Designing an antibody against Clostridium thioredoxin

The target is thioredoxin from Clostridium, a small redox protein. The site is a patch of loops and helices around its active-site cysteines, and the binder is an antibody Fv with a heavy chain (HC) and a light chain (LC). All structures and binding effects here are computed, and none is measured.

Target sequence: MIQEINDKSFVNVISNSKKVVVVDFWATWCEPCKMIAPILEEIAGELKESLEIIKINDDKNREAVDKYGISNIPTMLIFKNGELQESLTGFNPKNKLKEVFSKYI

Starting Fv: VH: EVQLQQSGAELVKPGASVKLSCKASGYTFTSDNMHWVKQRPGRGLEWIGRILPLFDLIKYNEKFKSKATLTVDKPSSTAYMQLSSLTSEDSAVYYCARKRFNSYSVLDYWGQGTTLTVSS VL: QAVVTQESALTTSPGETVTLTCRSSTGAVGDEIAANWVQEKPDHLFTGLIGGTSRRLPGVPARFSGSLIGNKAALTITGAQTEDEAIYFCALYSEFIYVFGGGTKLTVL

Here is the predicted structure of the unmutated complex.
């Protein structure tokens, strides 16, 4: 199961991971977020040795949202070595998500 | 620029059906939700339902399930709402409104409204 | 089905801060219920302002903000202007359906 983080733990999780970290910005009212969630669980399992997927609630974590200028959800931020590599916005099918994430692993 | 152009006013008799249209431009029609809203004077707004063409997802307000039928014509970027078995309670202004699929939950752009008058 | 309650009318003056509220009969606005704000100007001109309870849409003036106050959604206009005179509808969004409030008529002067 993909773990949820918050503003308080965001920097620590991103900076201390040895894997590529994908941060999924979501909200309970977001239909495409709910559609993509099972897809992300599949990818997280398939790439678990190289990739960590975590989620952060857009409504409850305004510091992270403001810092990265999140204006649409779902948005996935891809971090490597604590540095943002790419942002992916909107619903995407599994093959596209896996293709994008794999560029950094 | 996003524009939603609705069909003109309709005057119809009770018991008939009518099909209202909403032609969209300025965005990728199939990728976003089209919603329909009813406005009667003094009654505020009522949500009728929505259609998302990309995934063929349709959802209705329970109150309107047997009254309204939502369809689209993807090549013409046009959404339709058919209202059946019309009564005087169906006299209203009807709006189409867009909700971006990959964004917040607000209806951001609205059509100009179509006035439906059901008169005997 | 939920009933969404708004003030029927409010009056303010240019430069003042005014807050409109929105309440659901069935639950607290927040985790499972997103509030949305739509403006109706004269001649039936509808425009979305706020989605996801607090997220201002592109092009919406910064004086409009959305928030939660207790169990209610709030639309705050900081430094109201005469062009803000309009009817403001709250729409609560839950499980992919909307329920609209009755609208608040805001008079500015």
């Amino acid at each position: 199961m993909i773990q949820e983080i918050n503003d308080k733990s965001f920097v620590n999780v991103i900076s201390n991971s040895k894997k590529v970290v994908v941060v999924d910005f979501w909200a309970t009212w977001c239909e495409p977020c709910k559609m993509i969630a099972p897809i992300l669980e599949e990818i997280a399992g398939e790439l678990k040795e190289s990739l960590e997927i975590i989620k952060i609630n857009d409504d409850k974590n305004r510091e992270a949202v403001d810092k990265y200028g999140i204006s649409n959800i779902p948005t996935m931020l891809i971090f490597k070595n604590g540095e943002l590599q790419e942002s992916l916005t909107g619903f995407n099918p599994k093959n596209k998500l896996k293709e994008v994430f794999s560029k950094y692993i | 620029e996003v524009q939603l152009q609705q069909s003109g006013a309709e005057l119809v008799k009770p018991g008939a059906s009518v099909k209202l249209s909403c032609k969209a431009s300025g965005y990728t029609f199939t990728s976003d939700n089209m919603h329909w809203v009813k406005q009667r004077p003094g009654r505020g707004l009522e949500w009728i339902g929505r259609i998302l063409p990309l995934f063929d997802l349709i959802k209705y307000n329970e109150k309107f399930k047997s009254k309204a039928t939502l369809t689209v014509d993807k090549p013409s970027s046009t959404a339709y709402m058919q209202l059946s078995s019309l009564t005087s309670e169906d006299s209203a202004v009807y709006y189409c409104a867009r909700k971006r699929f990959n964004s917040y939950s607000v209806l951001d752009y609205w059509g100009q409204g179509t006035t439906l008058t059901v008169s005997s | 089905q939920a009933v969404v309650t708004q003030e029927s009318a409010l009056t303010t003056s240019p430069g003042e801060t005014v807050t409109l509220t929105c309440r659901s009969s069935t639950g607290a606005v927040g985790d499972e219920i997103a509030a949305n704000w739509v403006q109706e100007k004269p001649d039936h001109l509808f425009t979305g302002l706020i989605g996801g309870t607090s997220r201002r849409l592109p092009g919406v003036p910064a004086r409009f903000s959305g928030s939660l106050i207790g169990n209610k959604a709030a639309l705050t206009i900081t430094g109201a202007q005469t062009e803000d005179e309009a009817i403001y509808f709250c729409a609560l969004y839950s499980e992919f359906i909307y329920v609209f409030g009755g609208g608040t008529k805001l008079t500015v002067l």

Numbering runs sequentially along each chain. Antibody residues carry HC or LC, and unprefixed residues belong to the target. The site includes Thr28 through Pro32, Lys34, Met35, Asp58, Asp59, Arg62, Ile70 through Pro74, Gly90 and Phe91. Each trial is made on and compared with the reference, the leading design at that point.

Does HC p.Asn102Ser gain or lose affinity? It is predicted to lose affinity. In CDR-H3, HC Asn102 rests against Gly90 and hydrogen bonds to the backbone of Phe91. The variant cannot be placed reliably on the target, perhaps because serine is too short to reach that backbone.

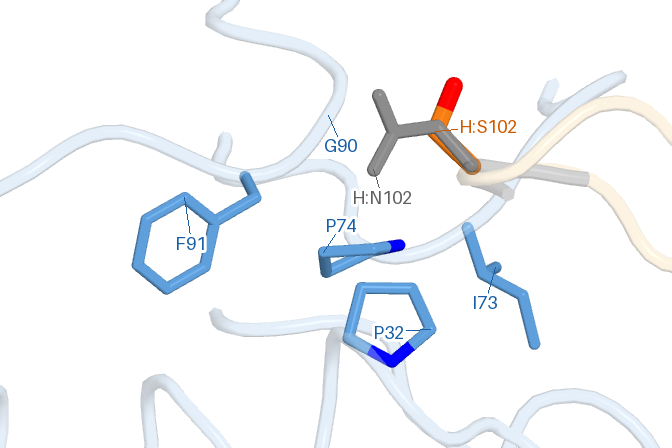
HC p.Asn102Ser near Pro32, Ile73, Gly90 and Phe91, with the old side chain gray, the new one orange and target residues blue. Dashes in these pictures mark polar contacts in a single prediction; the description keeps to bonds found in a majority of the models.

Does HC p.Arg50Asn + p.Tyr104Ser bind less well than the reference? Yes, less well, by prediction. HC Arg50 in CDR-H2 forms a salt bridge with Glu31, while HC Tyr104 in CDR-H3 lies against Trp29 and Ser71 and hydrogen bonds to the Ser71 backbone. The variant gives up both a charge and a ring and has no dependable pose, so neither mutation can be blamed alone.

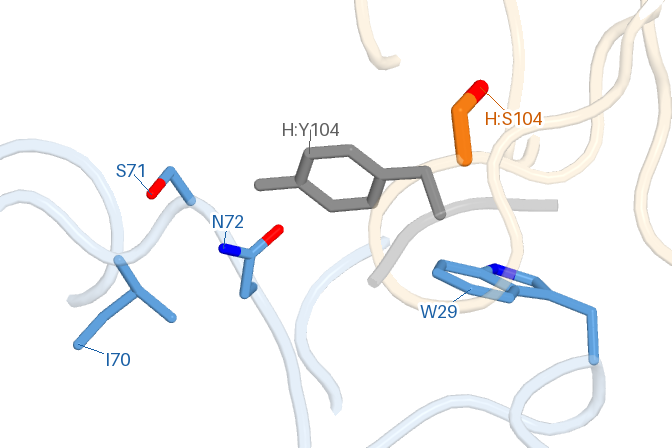
HC p.Tyr104Ser with Trp29, Ile70, Ser71 and Asn72.

What does HC p.Ser105Arg do to binding? It greatly weakens predicted binding. HC Ser105 in CDR-H3 only grazes Trp29, and the arginine variant finds no convincing placement. There is probably too little room beside the tryptophan for a long, charged side chain.

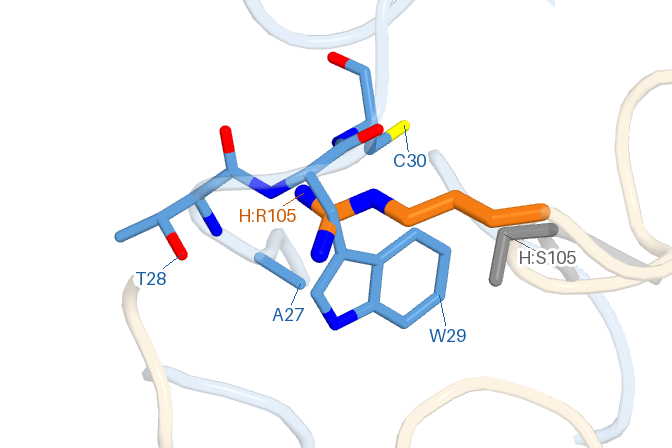
HC p.Ser105Arg laid onto the earlier design's pose, near Thr28, Trp29 and Cys30.

Is affinity gained or lost with HC p.Phe101Asp? The model predicts a large loss. HC Phe101 in CDR-H3 sits against Glu31, Pro32, Met35 and Phe91, a mostly nonpolar surface. With aspartate the pose is uncertain, plausibly because it removes the ring and brings a negative charge close to Glu31.

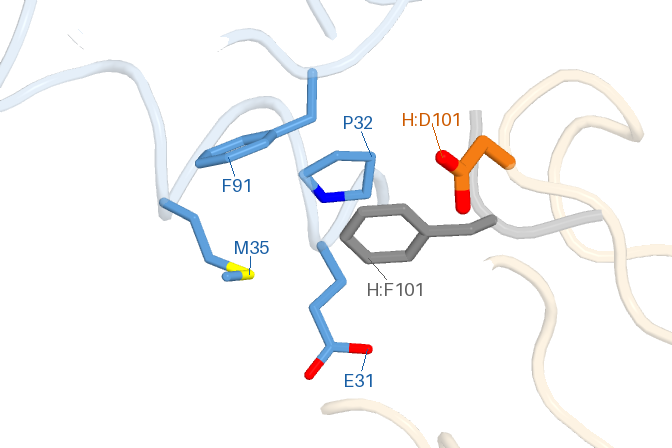
HC p.Phe101Asp laid onto the earlier design's pose, with Glu31, Pro32, Met35 and Phe91.

Is HC p.Leu57Met a weaker binder than the reference? No, it is predicted to bind better. HC Leu57 in CDR-H2 just brushes Glu31, whereas methionine settles against Met35. Its longer, flexible side chain seems to extend the nonpolar contact that HC Phe55 and HC Phe101 already make there. This variant becomes the reference.

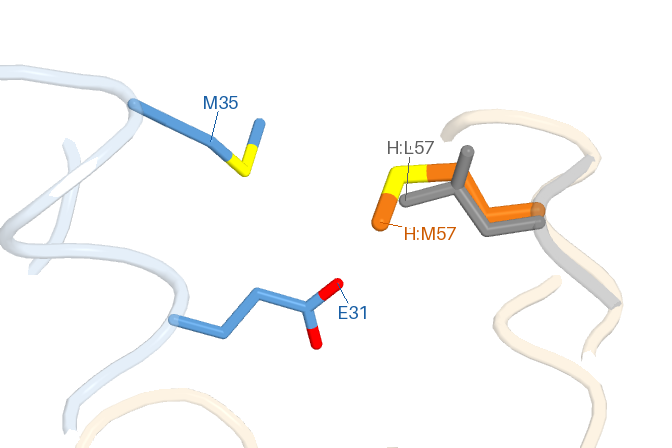
HC p.Leu57Met with Glu31 and Met35.

How does HC p.Thr30Val + p.Ser31Asp affect binding? It strengthens computed binding. Neither CDR-H1 position makes a lasting contact with the target before or after, so the contacts do not explain the gain, and it cannot be assigned to either mutation. Both are carried forward.

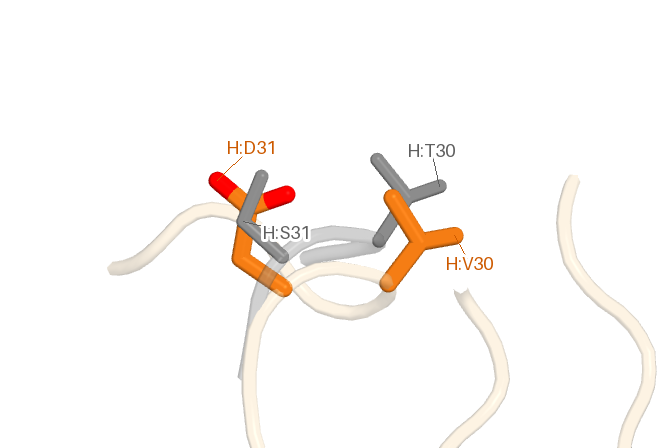
HC p.Thr30Val + p.Ser31Asp, with no target residue close enough to draw.

Does LC p.Phe96Asn raise or lower affinity? Neither, as predicted affinity is about the same. LC Phe96 in CDR-L3 leans on Glu31 and Lys34. Asparagine loses Lys34 but stays against Glu31 and hydrogen bonds to it, which looks like an even trade between charged neighbors. The reference keeps phenylalanine.

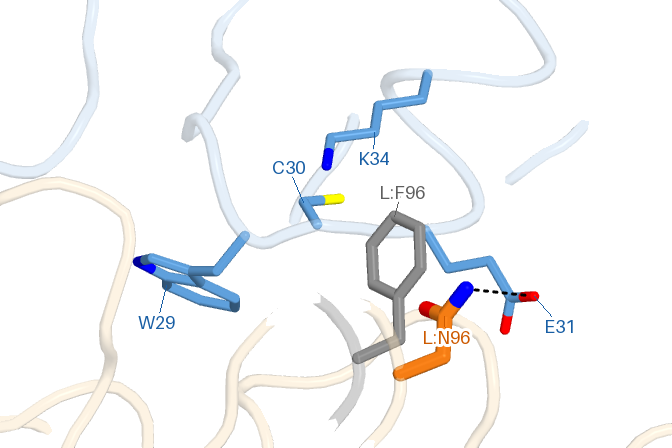
LC p.Phe96Asn with Trp29, Cys30, Glu31 and Lys34.

Does HC p.Ser103Asn bind less well than the reference? Yes, far less well in the model. HC Ser103 in CDR-H3 hydrogen bonds to Asn72. Asparagine keeps that bond and presses closer against Asn72, and LC Arg55 gains a salt bridge with Asp59. But HC Tyr104 loses contacts it has in the current reference: hydrogen bonds to Asp58 and the Ile70 backbone, and packing against Ile73. The extra bulk may dislodge the neighboring tyrosine.

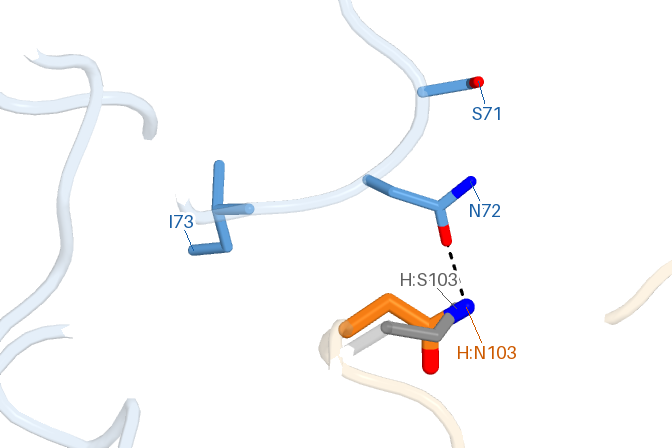
HC p.Ser103Asn with Ser71, Asn72 and Ile73.

What does LC p.Glu32Gly do to binding? Nothing notable, as predicted binding holds steady. LC Glu32 in CDR-L1 rests against Thr28, while glycine only skims Thr28 and Trp29. The glutamate's contact apparently contributes little, and the reference is unchanged.

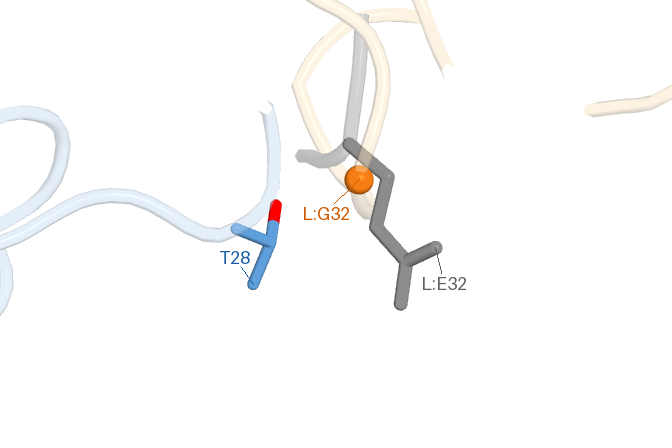
LC p.Glu32Gly beside Thr28.

Does LC p.Ala34Val gain or lose affinity? It is expected to lose affinity. Both alanine and valine at this CDR-L1 position meet Trp29. With valine, however, HC Tyr104 again loses its hydrogen bonds to Asp58 and the Ile70 backbone, along with its contact with Ile73. A branched side chain may crowd the space around Trp29, which the tyrosine shares.

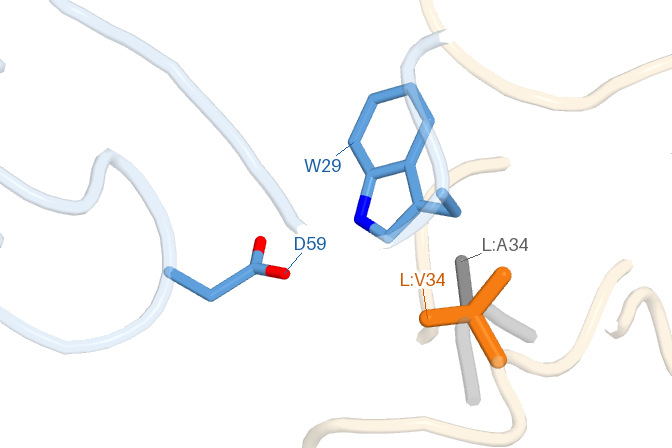
LC p.Ala34Val with Trp29 and Asp59.

Is LC p.Arg55Lys a weaker binder than the reference? Yes, it is predicted to be much weaker. LC Arg55 in CDR-L2 forms a salt bridge with Asp58, despite the like charge of Arg62 nearby. Lysine preserves the charge, yet the variant has no reliable pose. This suggests that the reach and hydrogen-bonding geometry of arginine's guanidinium group matter too.

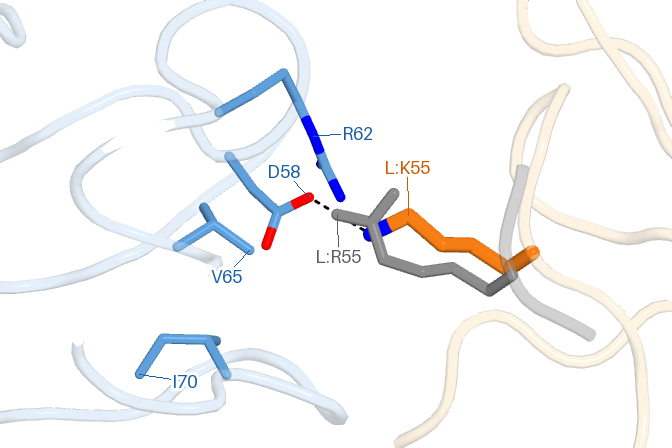
LC p.Arg55Lys with Asp58, Arg62, Val65 and Ile70.

What effect does HC p.Phe101Met have on binding? It sharply weakens modelled binding. In the current reference, HC Phe101 covers Pro32, Met35 and Phe91, and the methionine variant cannot be docked with any certainty. Being nonpolar is apparently not enough here, and the flat, rigid ring may be what fits.

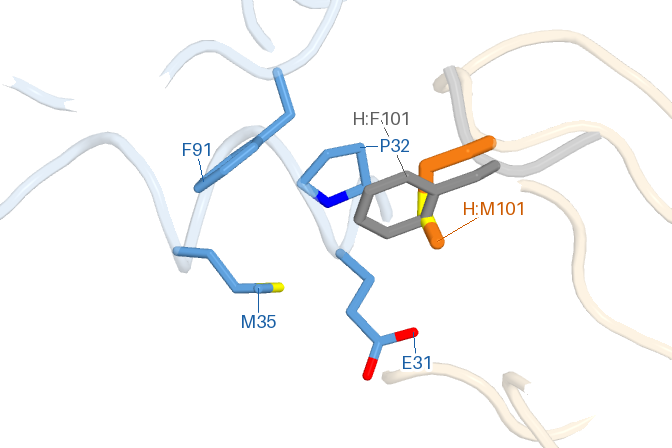
HC p.Phe101Met laid onto the earlier design's pose, with Glu31, Pro32, Met35 and Phe91.

Is affinity gained or lost with HC p.Ser103Gly? The prediction is a large gain. Glycine gives up serine's hydrogen bond to Asn72 and makes only glancing contact with Trp29 and Ile73, while HC Tyr104 loses its bond to the Ile70 backbone. These changes do not account for the gain. Taken with the asparagine result, they suggest that a tight spot favors the smallest residue, or that glycine lets CDR-H3 adopt a better shape. This variant becomes the reference.

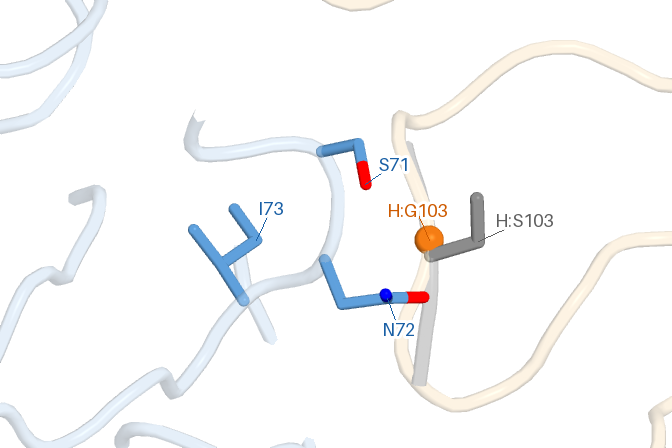
HC p.Ser103Gly with Ser71, Asn72 and Ile73.

Does LC p.Gly52His bind less well than the reference? Yes, far less well, according to the prediction. LC Gly52 in CDR-L2 lies just within reach of Trp29 and Asp59. Histidine makes fuller contact with Trp29, but HC Tyr104 loses its hydrogen bond and packing with Asp58, as well as its contact with Ile73. Added bulk near Trp29 again seems to come at the tyrosine's expense.

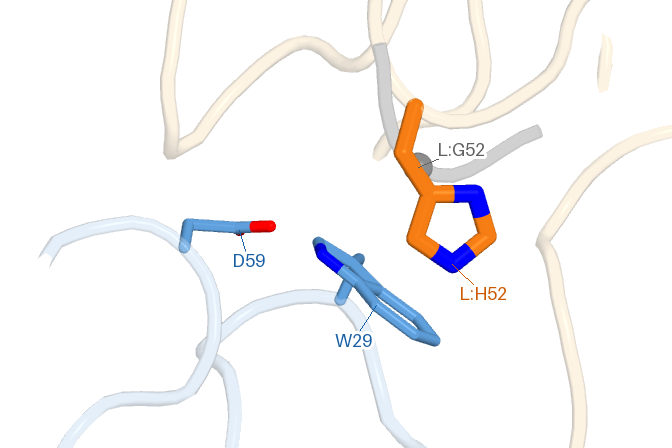
LC p.Gly52His with Trp29 and Asp59.

What does HC p.Phe101Tyr do to binding? It greatly weakens predicted binding. Phenylalanine contacts Pro32, Met35 and Phe91, whereas tyrosine contacts Glu31 and Pro32. HC Phe55 also loses Met35, although HC Tyr104 regains its bond to the Ile70 backbone. The added hydroxyl probably suits the nonpolar patch poorly and shifts the ring away from it.

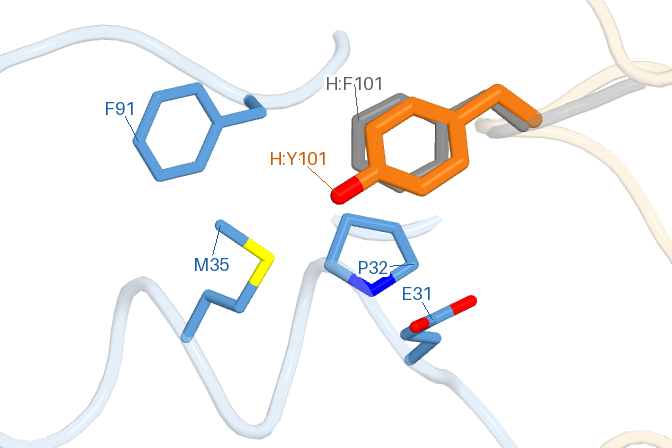
HC p.Phe101Tyr with Glu31, Pro32, Met35 and Phe91.

The best design overall carries HC p.Thr30Val + p.Ser31Asp + p.Leu57Met + p.Ser103Gly, with the LC unchanged. It is predicted to bind far better than the starting Fv, and its interface is modelled with confidence.

Final Fv: VH: EVQLQQSGAELVKPGASVKLSCKASGYTFVDDNMHWVKQRPGRGLEWIGRILPLFDMIKYNEKFKSKATLTVDKPSSTAYMQLSSLTSEDSAVYYCARKRFNGYSVLDYWGQGTTLTVSS VL: QAVVTQESALTTSPGETVTLTCRSSTGAVGDEIAANWVQEKPDHLFTGLIGGTSRRLPGVPARFSGSLIGNKAALTITGAQTEDEAIYFCALYSEFIYVFGGGTKLTVL

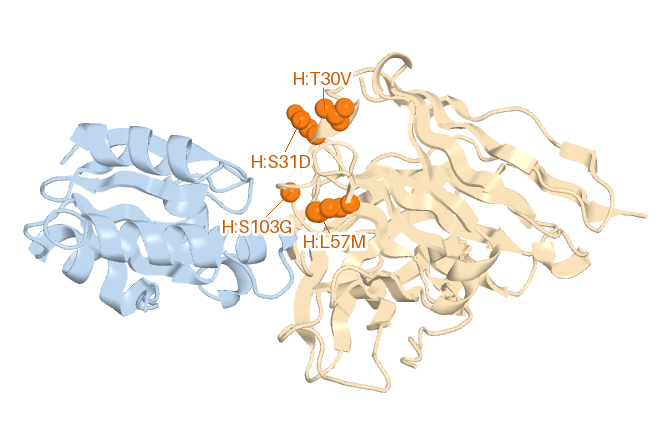
The final complex, with the target pale blue, the binder pale orange and side chains that differ from the start as orange spheres.

The predictions favor nonpolar cover for the patch of Pro32, Met35 and Phe91: phenylalanine at HC 101, flanked by HC Phe55 and a methionine at HC 57. They favor asparagine at HC 102, which bonds to the backbones of Phe91 and Ile73, and arginine at LC 55, facing Asp58. HC Arg50 pairs with Glu31, and HC Tyr104 spans Trp29, Asp58, Ser71 and Ile73, though these two were only tested together. HC Val30 and HC Asp31 are favored as a pair, for reasons that remain unclear.

Small residues fare best near Trp29 and the Ser71 to Ile73 loop: glycine at HC 103 and LC 52, alanine at LC 34 and serine at HC 105. LC 32 and LC 96 tolerate the changes tried. The predictions argue against adding bulk that disturbs HC Tyr104, even when it makes a new contact, and against assuming that a similar side chain can stand in for HC Phe101 or LC Arg55.